# Nanobody replacements at an acidic helix of Prp

A glutamate near the end of a helix is the most distinctive residue of this site on the ribosomal processing cysteine protease Prp. A second glutamate follows it, and the chain then runs through an aspartate-bearing loop into a strand. The binder was a nanobody of 118 residues. Every structure and every statement about binding below came from computational prediction, not from measurement.

Target sequence: MIKVTVFRNDNGICKGFQCMGHAGYAGFGQDIVCAAVSVLVVNTINSIEEFTDDAIACEVKEENGDVKLEFTADISNESRLLVESMLLGLRGVEQEYGKDFIVIED

Starting nanobody: QVQLQESGGGLVQPGGSLRLSCAASGSTSGIRPMGWYRQVPGKERELVATIGLVGRKNFADSARGRFTISRGNAKNTVYLQMNNLKPEDTAVYYCWSRSGGREGSETWGQGTQVTVSS

This is the structural model for those sequences.
Amino acid sequence: MIKVTVFRNDNGICKGFQCMGHAGYAGFGQDIVCAAVSVLVVNTINSIEEFTDDAIACEVKEENGDVKLEFTADISNESRLLVESMLLGLRGVEQEYGKDFIVIED
Amino acid sequence: QVQLQESGGGLVQPGGSLRLSCAASGSTSGIRPMGWYRQVPGKERELVATIGLVGRKNFADSARGRFTISRGNAKNTVYLQMNNLKPEDTAVYYCWSRSGGREGSETWGQGTQVTVSS
């Protein structure tokens, strides 16, 4: 089961997100979900890195591939759109495969 | 300010290997991609390889398959493993980094010489 967490301040403004929990190649459905979630999350981080000047901190745990991105100053409109685009895709994966495979905590 | 310091250059025979290292110091929290460029005298500096914050890699065609790039855990170091070296790889190799997005500030090292000759 993969867990995606979005961090928000009291005004609902996104301060970051993380993706944790990897099922290895335990089952066919888990392999597909893991690949889909990984592409969505990694592409969003790459896009924020490449296309925005937002102040960010990014952590990757090599042993399991857990990843965390934090906005260390105000999030730009561009990054907010990228995060919402990621969440749109992740909610689609959750709807297709169910909460046994992915949980989104927003 | 960011400072980049290369090491690992030298003289090697054709078919040999070298590993270049680059360490960033100073205001490193804003660094995003790091990588390597090279320059042959009389030619423009050219891309060799870059690596992003979560491991996205880009290679020049001349490097693909022979070179690998990696980044240290603290993201302040970058390594270029060069295998099966050819005389055409002889150049000054420069560490490169960018702070901010694609239009952000670039930083260059002073360069390290790699010479491939028999």
């Amino acid at each position: 089961m993969i867990k995606v967490t979005v961090f928000r301040n009291d005004n609902g403004i996104c301060k970051g997100f993380q993706c944790m929990g990897h099922a290895g190649y335990a089952g066919f459905g888990q392999d597909i979900v893991c690949a889909a979630v990984s592409v969505l999350v990694v592409n969003t981080i790459n896009s924020i890195e490449e296309f925005t000047d937002d102040a960010i901190a990014c952590e990757v745990k090599e042993e399991n591939g857990d990843v965390k991105l934090e906005f260390t100053a105000d999030i730009s409109n561009e990054s907010r759109l990228l995060v919402e685009s990621m969440l749109l895709g992740l909610r689609g994966v959750e709807q297709e495969y169910g909460k046994d495979f992915i949980v989104i905590e927003d | 300010q960011v400072q980049l310091q290369e090491s690992g250059g030298g003289l090697v025979q054709p078919g040999g290997s070298l590993r270049l290292s680059c360490a960033a110091s100073g205001s490193t929290s804003g660094i995003r991609p790091m990588g390597w460029y090279r320059q042959v005298p009389g030619k423009e500096r050219e891309l060799v390889a870059t690596i992003g914050l979560v491991g996205r890699k880009n290679f020049a065609d001349s490097a693909r398959g022979r070179f690998t790039i990696s980044r240290g855990n603290a993201k302040n170091t970058v390594y270029l493993q060069m295998n099966n070296l050819k005389p055409e790889d002889t150049a000054v190799y420069y560490c490169w980094s960018r702070s901010g997005g694609r239009e952000g500030s670039e930083t260059w090292g002073q360069g390290t010489q790699v010479t491939v000759s028999s």

Residues are numbered sequentially along each chain, not by an antibody scheme. The starting nanobody was the first lead, and each mutant was built on and compared with the current lead.

## 1. G101R

G101R was predicted to diminish binding. In CDR3, Gly101 had made a backbone hydrogen bond to target Asp53. Arginine kept it, lay against target Glu50 and Phe51, and bonded to the Phe51 backbone. However, neighboring binder Arg102 lost its main-chain bond with Glu50 and its packing on Phe51, so the added side chain apparently came at its neighbor's expense.

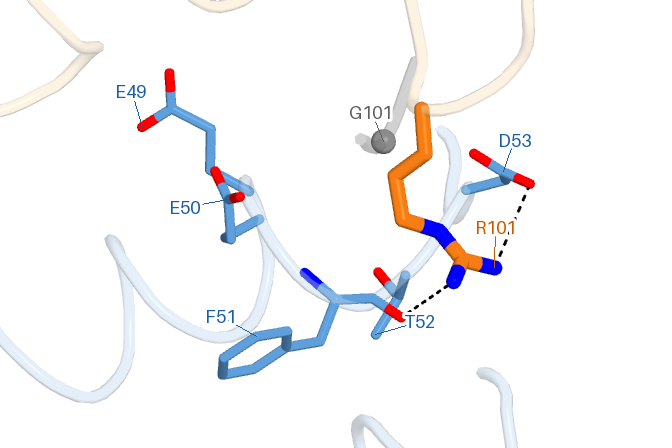
G101R, with the old residue in gray, the new one in orange, and target residues Glu49 to Asp53 in blue. In every panel, a dashed line is a polar contact in that particular model; only those that persist from model to model count as bonds in the text.

## 2. R32F

Predicted binding was greatly reduced by R32F. Arg32, in CDR1, had hydrogen-bonded to the backbone of target Ile48, Glu49, Thr52 and Asp54 while resting against Glu49 and Ile56. The mutant could not be placed reliably on the target. Carbonyls exposed at the end of a helix suit a positively charged donor, and a phenyl ring cannot fill that role.

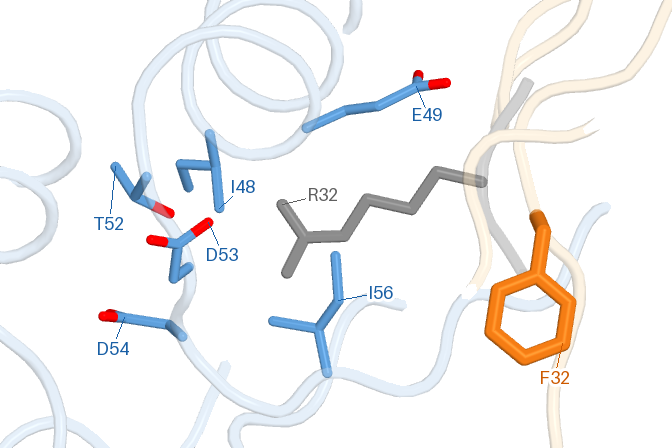
R32F laid onto the earlier design's pose, near target Ile48, Glu49, Thr52 and Asp54.

## 3. R98E

R98E was predicted to diminish binding sharply. Arg98 of CDR3 had formed a salt bridge with target Glu50, and without it no dependable complex emerged. Reversing the charge probably turned attraction into repulsion.

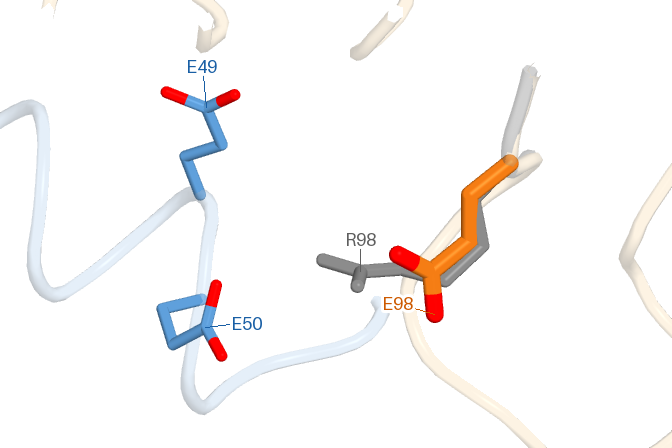
R98E laid onto the earlier design's pose, beside target Glu49 and Glu50.

## 4. R32E

With R32E, predicted binding was again greatly reduced. The binder's position became uncertain once Arg32's bonds to the target backbone were removed. Glutamate is polar, but it cannot donate to carbonyls, and its charge was probably unwelcome in these acidic surroundings.

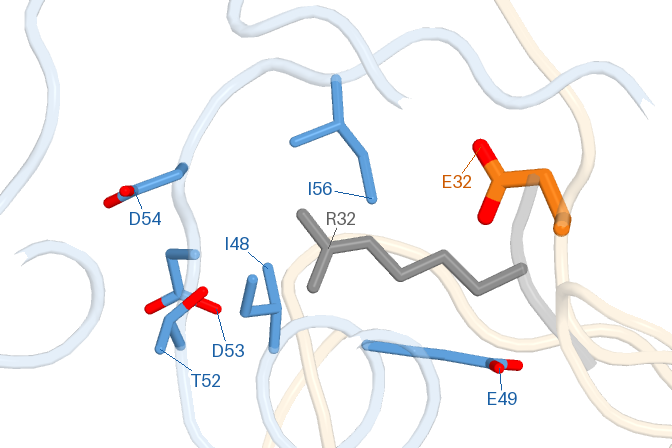
R32E laid onto the earlier design's pose, near target Ile48, Glu49, Thr52 and Asp54.

## 5. G52R

G52R was predicted to boost binding. Gly52, in CDR2, had only grazed target Glu49. Arginine lay along Asn46 and Glu49 and formed salt bridges with both Glu49 and Glu50, plausibly satisfying a charged patch that glycine had left open.

Nearby contacts shifted too. Binder Leu53 reached target Cys58, and framework Asn73 bonded to the Cys58 backbone. Binder Val54 traded target Val60 for Val42, and binder Arg56 drew away from Asn46. This mutant became the current lead.

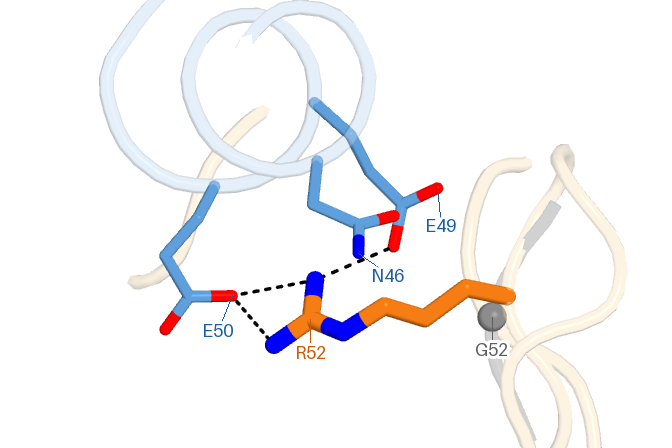
G52R beside target Asn46, Glu49 and Glu50.

## 6. R32N/L53K

The pair R32N/L53K was predicted to diminish binding severely. No trustworthy complex remained to preserve Arg32's backbone bonds or the packing of CDR2 Leu53 against target Glu49 and Cys58. Asparagine may have been too short and lacked the positive charge, while lysine put a charge on a partly nonpolar surface. Their separate effects could not be resolved.

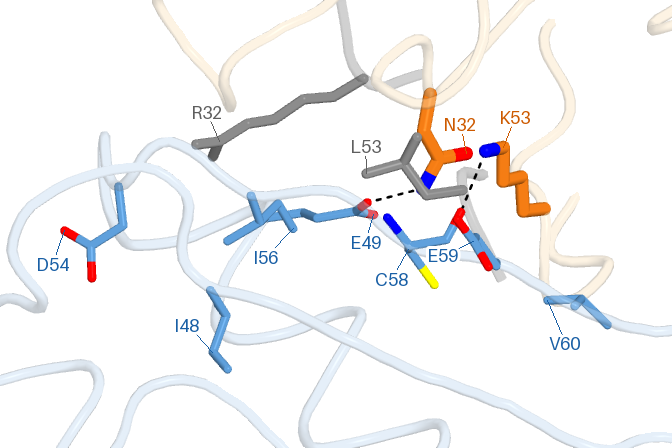
R32N/L53K with target Ile48, Glu49, Asp54, Ile56 and Cys58.

## 7. L53R

Predicted binding was reduced with L53R. Leucine's packing and its backbone bond to target Glu49 gave way to a salt bridge with that glutamate, and binder Lys75 gained another with target Glu62. Meanwhile binder Arg52 lost its hold on Glu49, and Arg32 lost contact with target Asp53. The new arginine seemed to compete for a partner that was already engaged.

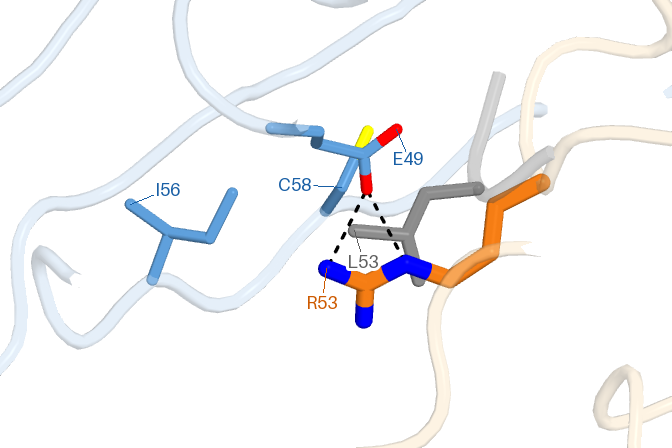
L53R near target Glu49, Ile56 and Cys58.

## 8. R52P/R102K

R52P/R102K greatly reduced predicted binding. Proline touched only target Asn46, giving up the salt bridges to Glu49 and Glu50. Lys102, in CDR3, retained the contacts with Glu50 but no longer met Phe51. Binder Leu53 and Asn73 also let go of target Cys58. The missing salt bridges were a likely cause, though neither replacement was tested alone.

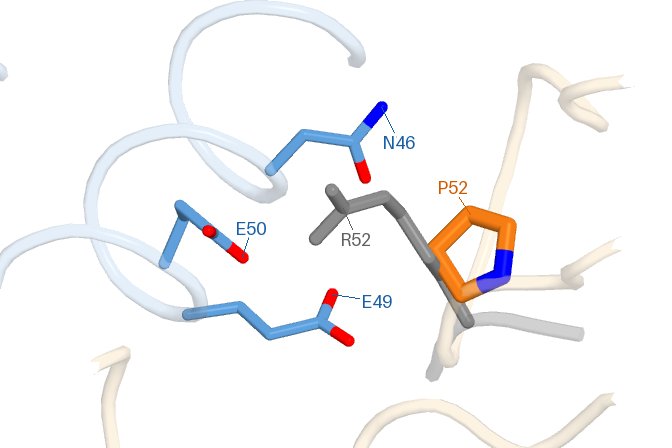
R52P beside target Asn46, Glu49 and Glu50.

## 9. R32K

R32K left predicted binding essentially unchanged. Lysine kept the bonds to the backbone of target Thr52 and Asp54 and packed against Glu49 and Ile56. The bonds to Ile48 and Glu49 disappeared, as did binder Leu53's packing on Glu49. Given the earlier mutants, a long, positively charged donor appeared to be what mattered here. The current lead kept Arg32.

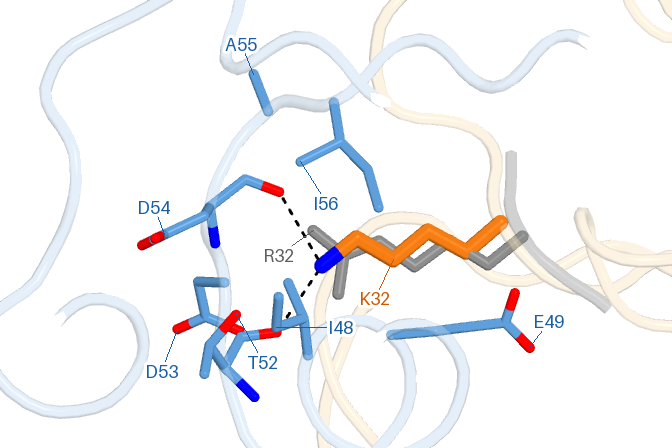
R32K among target Ile48, Glu49, Thr52, Asp54 and Ile56.

## 10. G30S/R56Y

Predicted binding was improved by G30S/R56Y. Position 30, in CDR1, made no consistent target contact as either glycine or serine. In CDR2, Arg56 had merely brushed target Val42 and Asn46, whereas tyrosine settled against Asn46. The ring may have suited this uncharged stretch of helix, but an indirect effect of the serine could not be excluded. Both replacements entered the current lead.

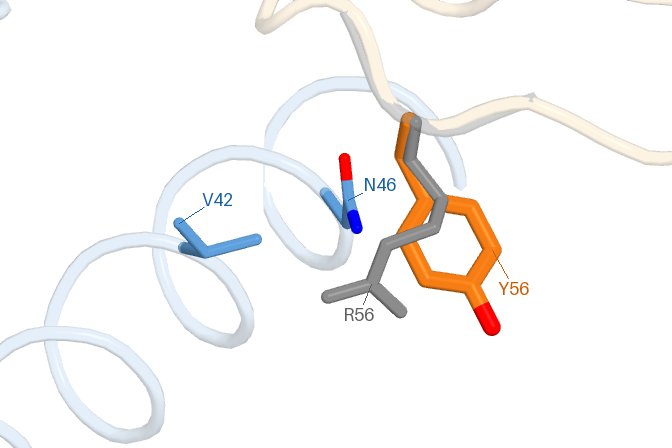
R56Y next to target Val42 and Asn46.

## 11. R52G

The reversion R52G was predicted to diminish binding greatly. Glycine gave up the salt bridges to target Glu49 and Glu50 and the packing on Asn46. Binder Arg32 lost its bond to Ile48, Pro33 left Glu49, and Leu53 left Cys58, while Val54 regained Val60. Arg52 thus appeared to help seat the surrounding residues as well.

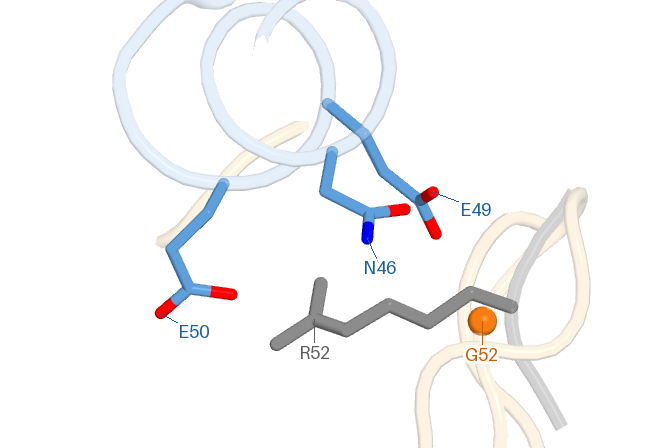
R52G beside target Asn46, Glu49 and Glu50.

## 12. R52G/Y56F

For R52G/Y56F, predicted binding was greatly reduced. Phenylalanine still lay against target Asn46 and added Val42, but the salt bridges from position 52 were gone. Binder Arg32, Pro33 and Asn73 also lost contacts. Since R52G alone had caused a large drop, this mutant said little about the tyrosine hydroxyl.

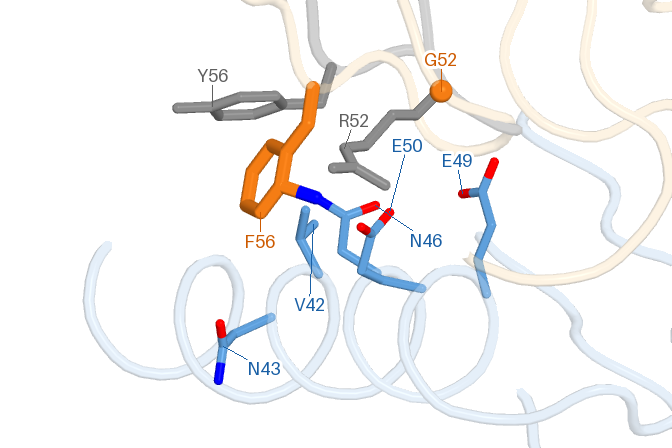
R52G/Y56F with target Val42, Asn43, Asn46, Glu49 and Glu50.

## 13. V54S

V54S was predicted to boost binding. Val54, in CDR2, had rested on target Val42 and Ile45. Serine kept the Ile45 contact and hydrogen-bonded to Asn46, which apparently outweighed the loss of Val42 and of binder Leu53's packing on Glu49. A small hydroxyl seemed well matched to this boundary between nonpolar and polar surface. Ser54 was carried into the current lead.

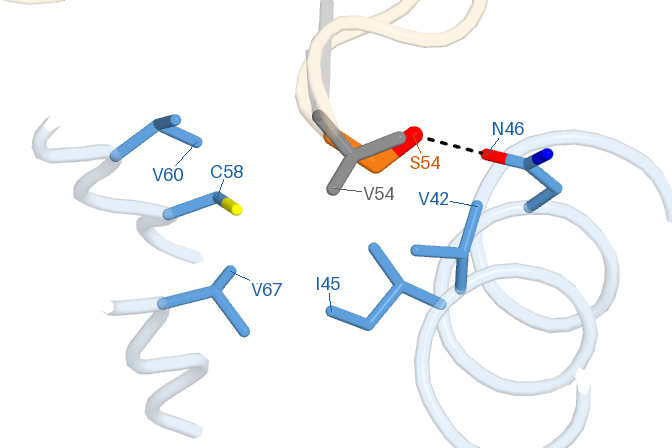
V54S near target Val42, Ile45 and Asn46.

## 14. Y56E

Predicted binding was about the same after Y56E. Tyrosine's packing on target Val42 and Asn46 was exchanged for a hydrogen bond to Asn46. Either way of engaging the asparagine seemed adequate, so a ring was not required. The current lead retained Tyr56.

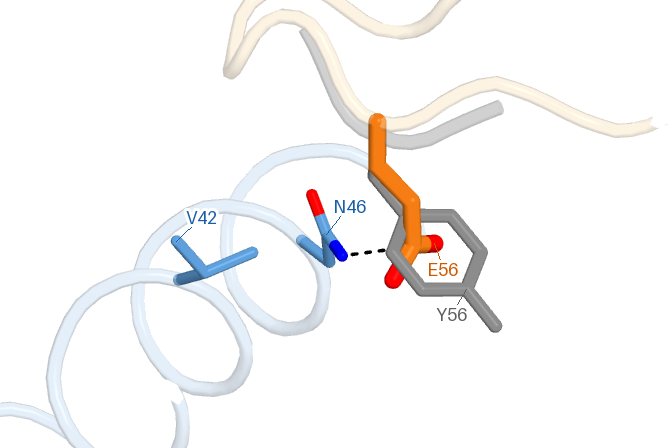
Y56E next to target Val42 and Asn46.

## 15. R52K

R52K was predicted to diminish binding. Lysine preserved the packing on target Asn46 and Glu49 and the salt bridge to Glu50, but not the bridge to Glu49. Binder Leu53 recovered its packing on Glu49, while Pro33 left Glu49 and Arg32 left Asp53. Arginine's broad guanidinium group probably spanned the glutamates in a way that a single amine could not.

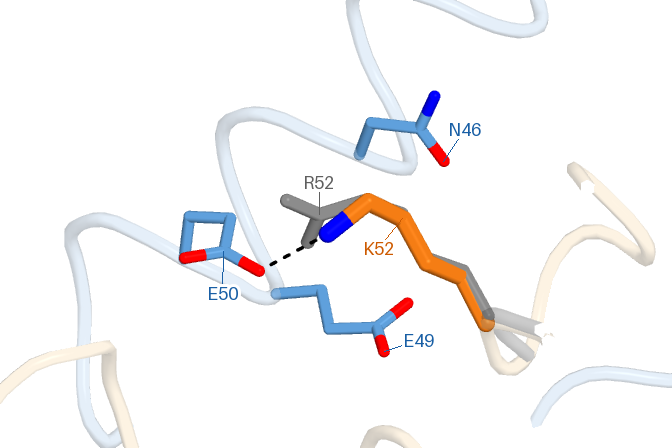
R52K beside target Asn46, Glu49 and Glu50.

## 16. R52G

Repeated in the lead carrying Ser54, R52G again greatly reduced predicted binding. The salt bridges to target Glu49 and Glu50 vanished, along with binder Asn73's bond to Cys58. Leu53 regained contact with Glu49, but neither that nor the serine appeared to compensate.

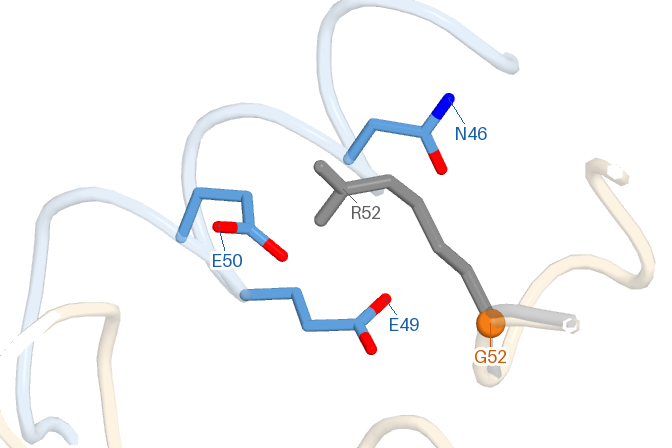
R52G with target Asn46, Glu49 and Glu50.

## 17. P33Q/G101L

P33Q/G101L was predicted to diminish binding substantially. Pro33, in CDR1, had sat against target Glu49, which glutamine scarcely reached. Leu101 kept the backbone bond to target Asp53 and added packing along Phe51, Thr52 and Asp53. Binder Arg102, however, lost its main-chain bond and packing with Glu50, and Asn73 lost Cys58. The disturbance of Arg102 echoed G101R, suggesting crowding, although the glutamine may also have contributed.

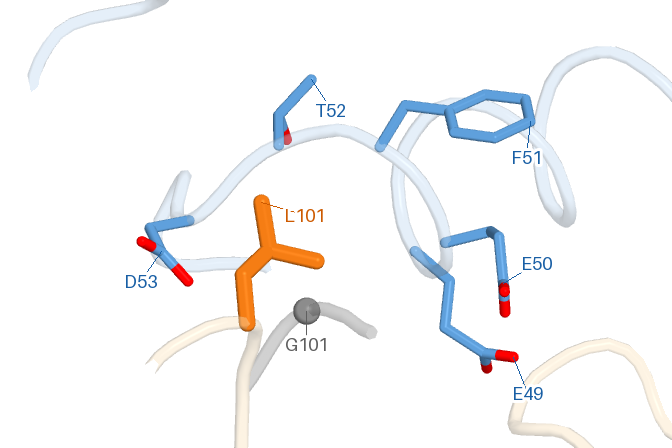
G101L alongside target Glu49 to Asp53.

## What this target wants

The best design came from mutant 13 and carried G30S/G52R/V54S/R56Y. Its complex was modelled with confidence, and its predicted binding was greatly improved over the start.

Final nanobody: QVQLQESGGGLVQPGGSLRLSCAASGSTSSIRPMGWYRQVPGKERELVATIRLSGYKNFADSARGRFTISRGNAKNTVYLQMNNLKPEDTAVYYCWSRSGGREGSETWGQGTQVTVSS

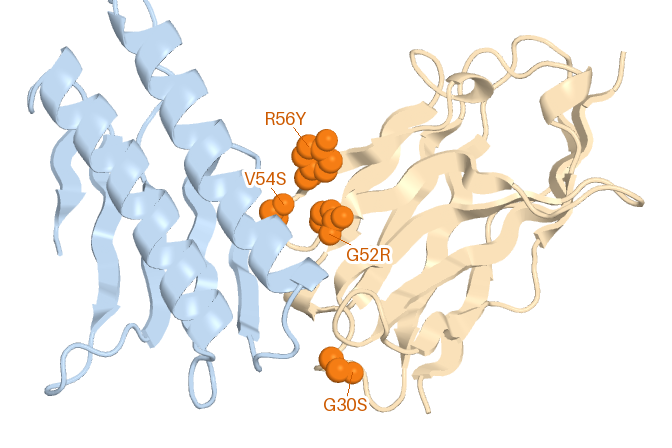
The whole final complex, with the target in pale blue, the binder in pale orange, and the side chains that differ from the start as orange spheres.

The predictions favored well-placed positive charges around the end of the target's acidic helix. Binder position 52 did best as arginine, bridging target Glu49 and Glu50, with Arg98 also pairing with Glu50. Position 32 needed a long cationic donor, arginine or lysine, for the backbone of the following loop.

Around these anchors, the models favored Leu53 against target Ile56 and Cys58, a small hydroxyl at 54 for Asn46, and either tyrosine or glutamate at 56. Gly101 and Arg102 held the target largely through their main chains, and the value of Ser30 remained unresolved.

The predictions argued against acidic residues at 32 or 98, an aromatic ring at 32, shortening Arg52, a competing arginine at 53, and bulk at 101. Added contacts did not help when they displaced those of a neighbor.